# Fitting a nanobody to the helical face of a putative antidote protein

A tryptophan, the only one in its chain, marks the site on this target, a putative addiction module antidote protein from unclassified Betaproteobacteria. Aromatic and small hydrophobic side chains lie along the neighbouring helices, bordered by acidic residues. The binder was a 121-residue nanobody, numbered sequentially rather than by an antibody scheme.

Target sequence: MKRERKAVPAAVPHEDWLLEQLTDAEFAAEYLNAALVEGDQAAFMLALRDVARARGGMTAVARRTGMNRVALTRALSESGNPELRSLTKILDASGVRLQFVAQCARRGGGRAAKTSARRGA

Starting nanobody: QVQLVESGGGLVQAGGSLRLSCAASGFTEGYFIEAWYRQAPGKEREWVAAIIANSSATRYADSVKGRFTISRDNAKNTVYLQMNSLKPEDTAVYYCNVLVLTRSSGRYHYWGQGTQVTVSA

Every structure and binding outcome here was predicted, and none was measured.

In the starting model, binder Ile33, Trp47 and Ala50 gathered around that tryptophan, Trp17. The nanobody's CDR2 loop covered target Phe27 and Glu30, its framework met His14, and CDR3 reached Tyr31, Leu46 and Asp50. Each variant was built on the best design so far and compared with it. All edits were in the binder.

## 1. E29I and I52Y

Glu29 in CDR1 had no lasting contact, while Ile52 in CDR2 lay against target Phe27 and Glu30. The calculation strongly disfavored the variant, which could not be placed confidently on the target. Tyrosine may have been too bulky at 52, though the two edits could not be separated.

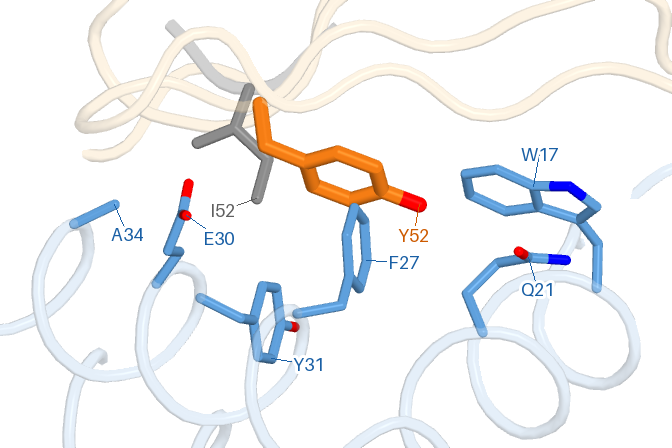
I52Y laid onto the earlier pose near target Phe27 and Glu30, with the old side chain gray, the new one orange and target residues blue. Here and below, any dashes link polar atoms that lie close in one sampled model; the description keeps to bonds found in a majority of the models.

## 2. L101G and R107I

In CDR3, Leu101 nestled among target Tyr31, Ala43, Leu46 and Ala47. Arg107 formed salt bridges with Glu15 and Asp50, although the target's Arg53 was close. Computed binding went down. The binder moved, and both replacements only grazed the target. Losing hydrophobic packing and charge pairing together was the likely cost.

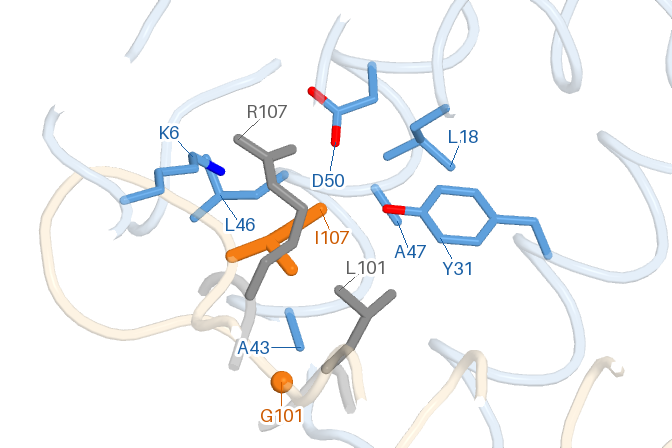
L101G and R107I with target Tyr31, Ala43, Leu46 and Asp50.

## 3. Y31R and I33K

The binder's Tyr31 in CDR1 brushed target Glu38, and Ile33 sat against target Trp17, Phe27 and Tyr31. This variant came out far behind in the prediction, with no reliable binding mode. Burying a charged lysine among aromatic rings would be costly, but the arginine may have contributed too.

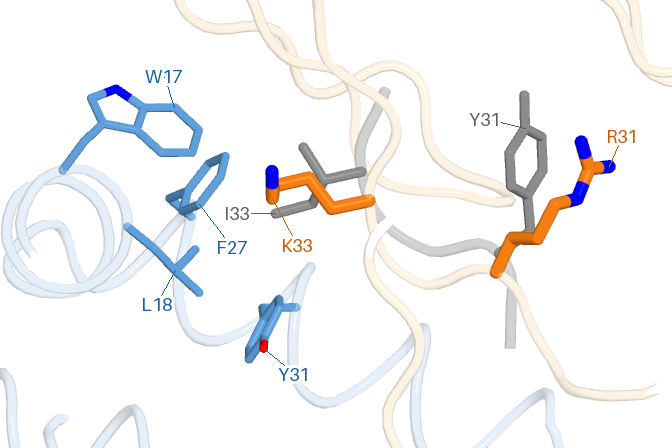
Y31R and I33K with target Trp17, Leu18, Phe27 and Tyr31.

## 4. G30D and R107L

Gly30 in CDR1 lay at the edge of target Glu38, and Arg107 paired with Glu15 and Asp50. The edits were expected to reduce affinity. Leu107 found target Leu18 in an altered pose, Asp30 found no steady partner, and binder His109 lost its hydrogen bond to His14. Both edits made the binder more negative, probably a poor match for this acidic surface.

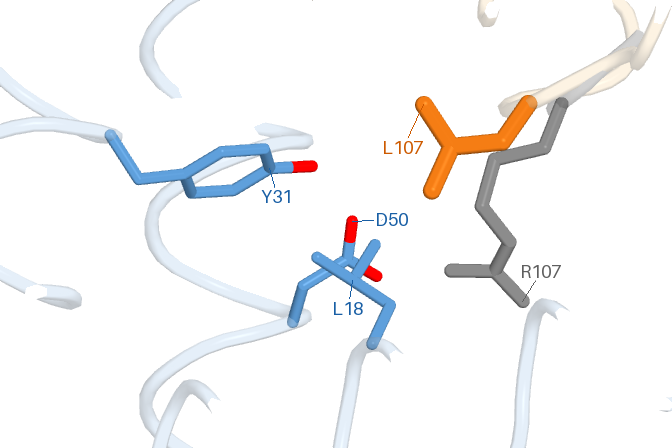
R107L near target Leu18, Tyr31 and Asp50, with the old binder laid onto the new pose.

## 5. L101Y and H109S

Leu101 occupied the hydrophobic patch beside target Tyr31, and His109 in CDR3 hydrogen-bonded to target His14. Computed binding was essentially unchanged. With the binder repositioned, Tyr101 leaned on target Tyr31 and hydrogen-bonded to it and Asp50, perhaps offsetting the packing it gave up. Ser109 kept the bond to His14.

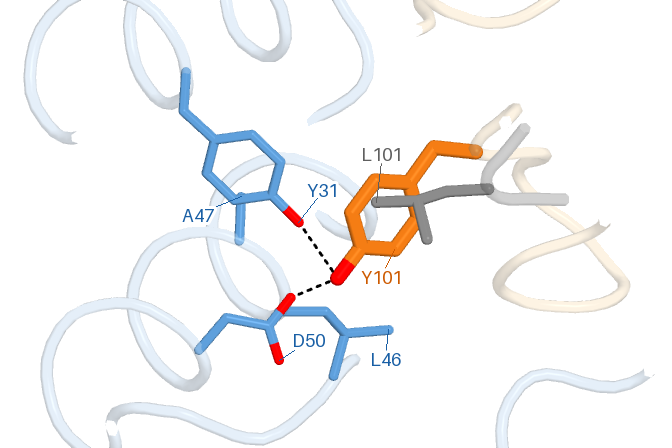
L101Y with target Tyr31, Leu46, Ala47 and Asp50, the old binder overlaid on the new pose.

## 6. N97G and R103G

Asn97, at the base of CDR3, had no regular partner, and Arg103 only skimmed target Asp40 and Ala42. The variant came out level in the prediction. Gly97 stayed clear of the target, while Gly103 lightly met the same residues plus Ala43 and Glu78. Neither original side chain seemed to be contributing much.

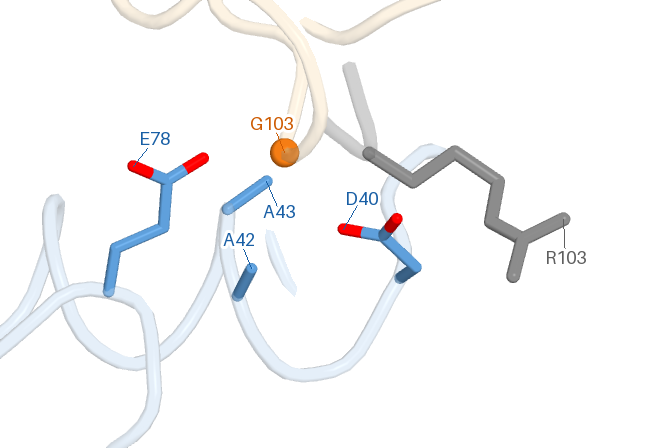
R103G with target Asp40, Ala42, Ala43 and Glu78.

## 7. G30T and S104D

Gly30 and the CDR3 residue Ser104 made glancing contact with target Glu38 and Glu78, respectively. The calculation showed no preference. Thr30 hydrogen-bonded to Glu38 through both backbone and side chain, but Asp104 put a negative charge beside Glu78. A gain and a penalty may have cancelled.

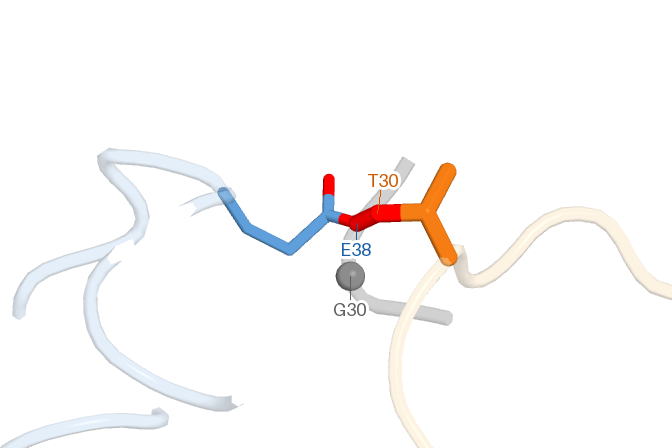
G30T beside target Glu38.

## 8. T102G and G106T

Within CDR3, Thr102 had no persistent contact, and Gly106 brushed target Leu46 and Glu78. The calculation favored this variant, and it became the best design so far. Gly102 just reached Ala43 and Thr106 had no steady partner, so their own contacts did not explain the gain.

Moving the flexible glycine may have let the loop settle differently. In the new pose, binder Tyr31 lay against the target helix, Asn54 met Ala34, and Arg103 formed a salt bridge with Asp40. Both edits were carried forward.

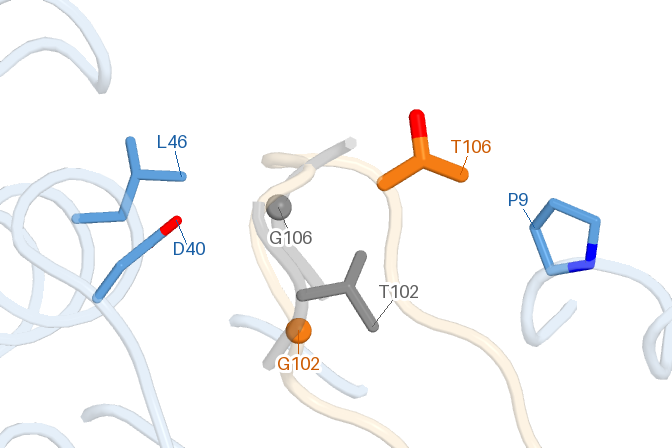
T102G and G106T with target Pro9, Asp40 and Leu46.

## 9. Y31H and H109L

Binder Tyr31 now rested on target Tyr31, Ala34 and Ala35, hydrogen-bonding to that tyrosine's backbone. His109 touched target Ala10 and bonded to His14. The variant came out behind in the prediction. His31 merely grazed Glu38, and Leu109 touched His14 but could offer no side-chain hydrogen bond. Either loss could have outweighed the packing gained elsewhere around Trp17 and Phe27.

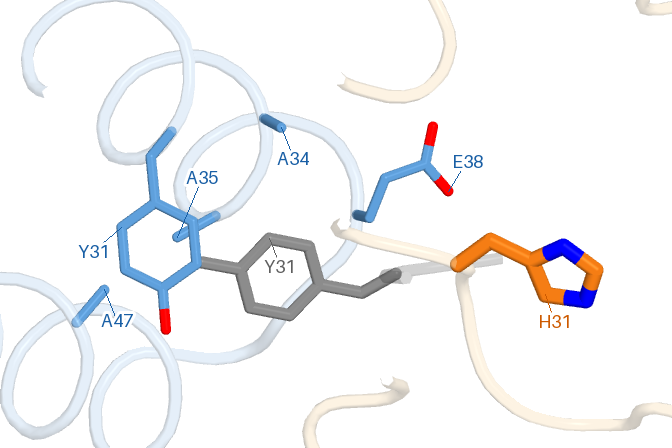
Y31H with target Tyr31, Ala34, Ala35 and Glu38.

## 10. Y31R and R103F

These edits replaced the binder's helix-facing Tyr31 and its Arg103, the partner of target Asp40. Computed binding fell. Arg31 had only a faint contact with Glu38, Phe103 had no steady one, and binder Leu101 came away from target Tyr31. Arginine seemed a poor substitute on the nonpolar patch, though the lost salt bridge may also have mattered.

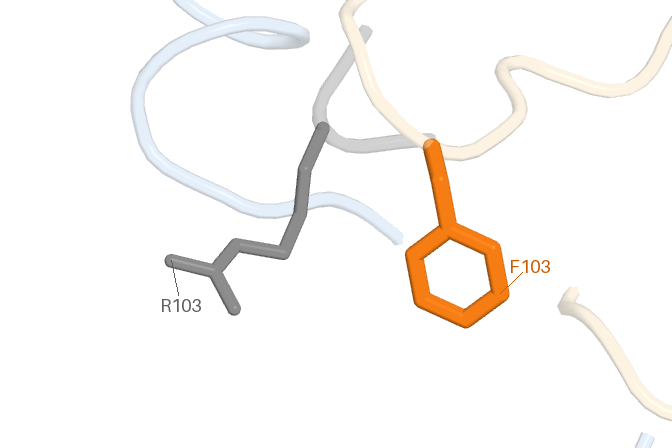
R103F with the old binder laid onto the new pose, and no target residue close enough to draw.

## 11. N54G and H109S

Asn54 in CDR2 hydrogen-bonded to the backbone of target Ala34, while His109 engaged Ala10 and His14. Predicted affinity held about steady. Gly54 gave up Ala34, and binder Ser55 lost its bond to Glu30. Ser109, however, kept His14 and added a backbone hydrogen bond with Val12, and binder Tyr37 also bonded to His14. The shifted binder appeared to trade grip at one end for grip at the other.

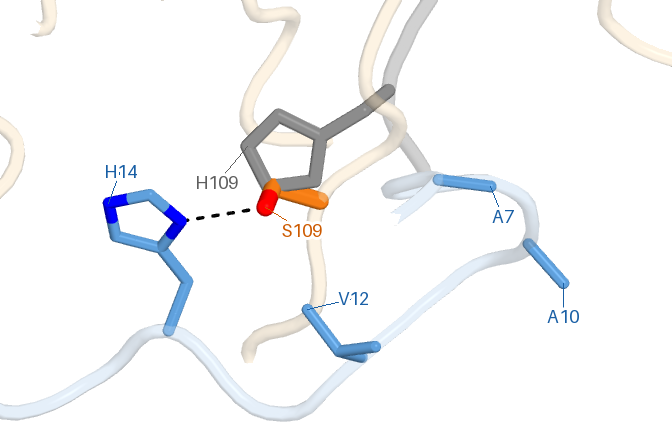
H109S with target Ala10, Val12 and His14.

## 12. Y31R and S55D

Binder Tyr31 covered the patch around target Ala34 and Ala35, and Ser55 in CDR2 hydrogen-bonded to Glu30. The pair was expected to reduce affinity sharply. Arg31 again left the patch, Asp55 had no stable partner, and contacts with target Asp24, Tyr31 and Asp40 were lost elsewhere. Repulsion between Asp55 and Glu30 plausibly compounded the loss of the tyrosine.

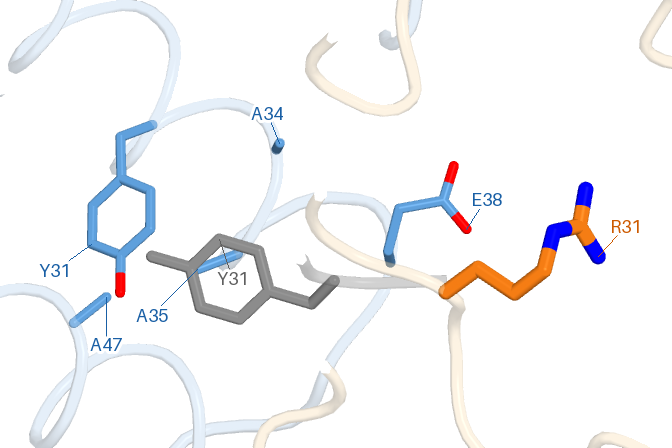
Y31R with target Tyr31, Ala34, Ala35 and Glu38.

## 13. Y31L and Y108T

Binder Tyr31 supplied both packing and a hydrogen bond, whereas Tyr108 in CDR3 had no consistent contact. The prediction put the variant on a par with the best design so far. Leu31 retained the packing against target Tyr31, Ala34 and Ala35 without the hydrogen bond, and Thr108 stayed off the target. This suggested that nonpolar coverage mattered more at 31 than the hydroxyl did.

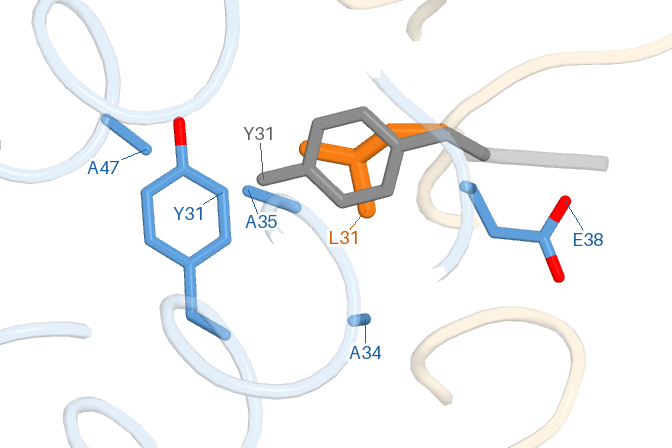
Y31L with target Tyr31, Ala34 and Ala35.

## 14. G30D and Y31F

Gly30 skimmed target Glu38, next to binder Tyr31 on its helical patch. The calculation disfavored the variant. Phe31 preserved the packing, and Asp30 pressed against target Glu38 and Lys114. Since leucine had managed without a hydroxyl, suspicion fell on the aspartate beside a glutamate, although neither edit was tested alone.

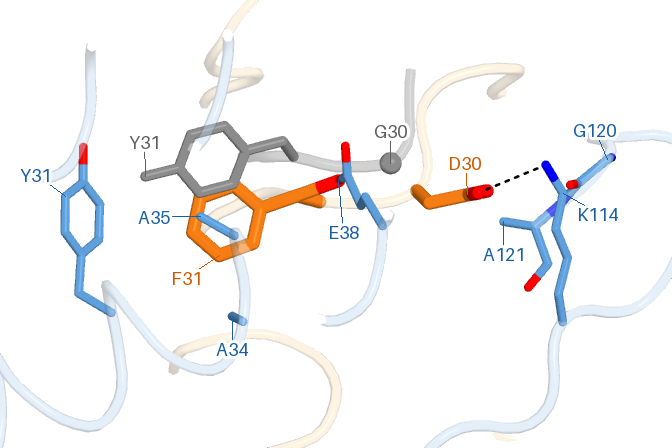
G30D and Y31F with target Tyr31, Ala34, Glu38 and Lys114.

## 15. G30S and V100A

Gly30 had only its light contact with target Glu38, and Val100 in CDR3 had no steady one. Computed binding hardly moved. Ser30 hydrogen-bonded to Glu38, Ala100 remained unengaged, and binder Arg59 slipped off Gln21. As with threonine, a neutral hydroxyl at 30 seemed acceptable without bringing a net benefit.

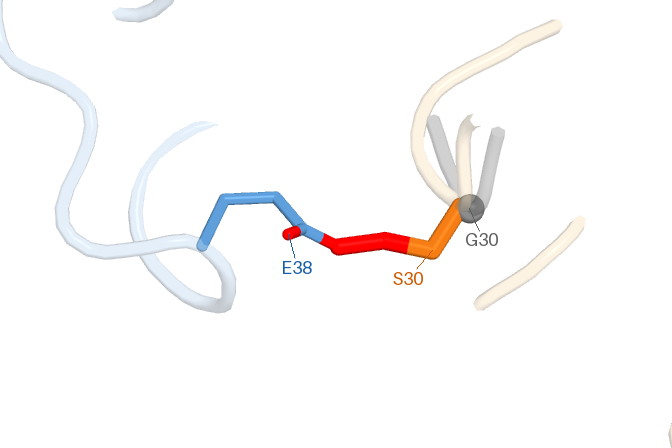
G30S beside target Glu38.

## 16. R103S and H109S

Arg103 held its salt bridge with target Asp40, and His109 contacted Ala10 and His14. The edits were expected to enhance affinity, and both were carried into the new best design so far. Ser109 kept the hydrogen bond to His14. Ser103 lightly touched Asp40, Ala42, Ala43, Leu46 and Glu78, and the backbone of binder Ser104 gained a hydrogen bond to Glu78.

A smaller residue at 103 may have let CDR3 approach more closely. Yet glycine there and serine at 109 had each appeared in neutral variants, so the benefit may have depended on the combination or the remodelled loop.

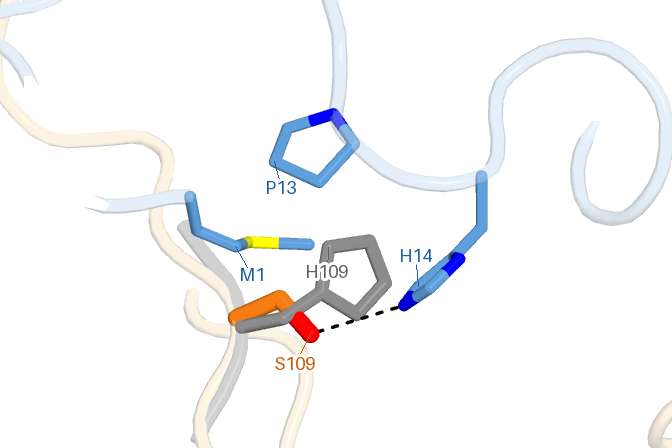
H109S near target Pro13 and His14, with the old binder laid onto the new pose.

## 17. Y31H and Y108E

Binder Tyr31 now spanned target Tyr31, Ala34, Ala35 and Glu38, while Tyr108 still had no lasting partner. Computed binding dropped steeply. His31 retained only the alanines, Glu108 made no steady contact, and the binder shifted and lost Ser104's backbone bond to Glu78. Poorer coverage at 31 and added negative charge were both plausible causes.

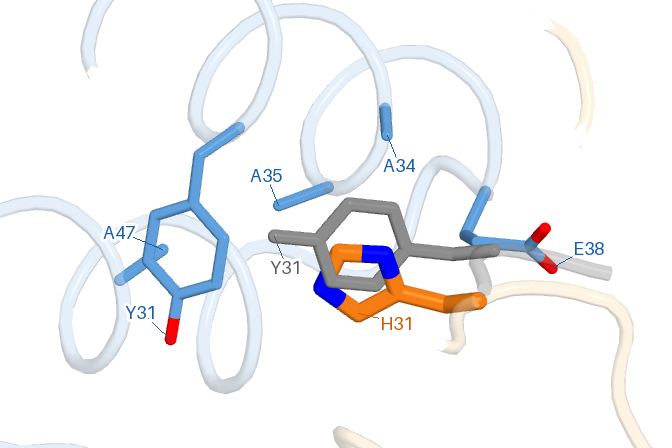
Y31H with target Tyr31, Ala34, Ala35 and Glu38.

## What this target wants from a binder

Variant 16 was the best overall, carrying T102G, R103S, G106T and H109S, all in CDR3. It came out far ahead of the starting nanobody in the prediction, although its modelled interface was only moderately confident.

Final nanobody: QVQLVESGGGLVQAGGSLRLSCAASGFTEGYFIEAWYRQAPGKEREWVAAIIANSSATRYADSVKGRFTISRDNAKNTVYLQMNSLKPEDTAVYYCNVLVLGSSSTRYSYWGQGTQVTVSA

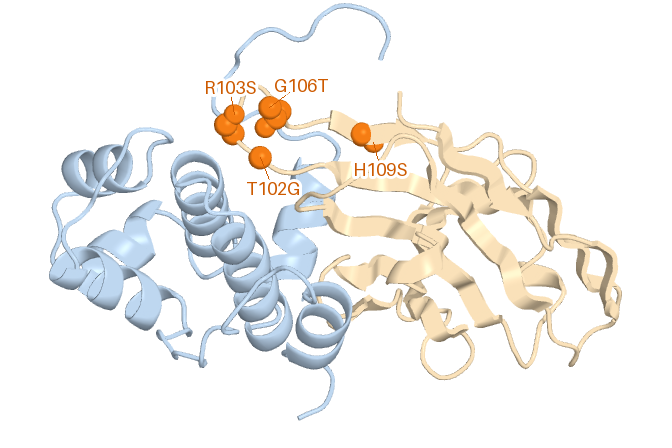
The final complex, with the target pale blue, the binder pale orange and side chains that differ from the start as orange spheres.

The predictions favored a nonpolar centre. Binder Ile33, Trp47 and Ala50 covered target Trp17, Ile52 and Ala57 covered Phe27, and Leu101 met Tyr31, where a tyrosine had also served. Binder position 31 was best filled by tyrosine or leucine, lying across target Tyr31, Ala34 and Ala35.

Around that centre, the favored designs paired binder Arg59 with target Asp24 and Arg107 with Asp50. Position 109 suited a side chain able to hydrogen-bond to His14, with Trp111 packed alongside. The best CDR3 had small residues at 102 and 103, and Ser104 bonded to target Glu78.

Because edits came in pairs, the cautions are inferences. The predictions argued against arginine or histidine at binder position 31, lysine at 33, tyrosine at 52, glycine at 101, and hydrophobic replacements at 103, 107 or 109. They also argued against adding acid to the binder, particularly at 30 and 55, which faced the target's own glutamates.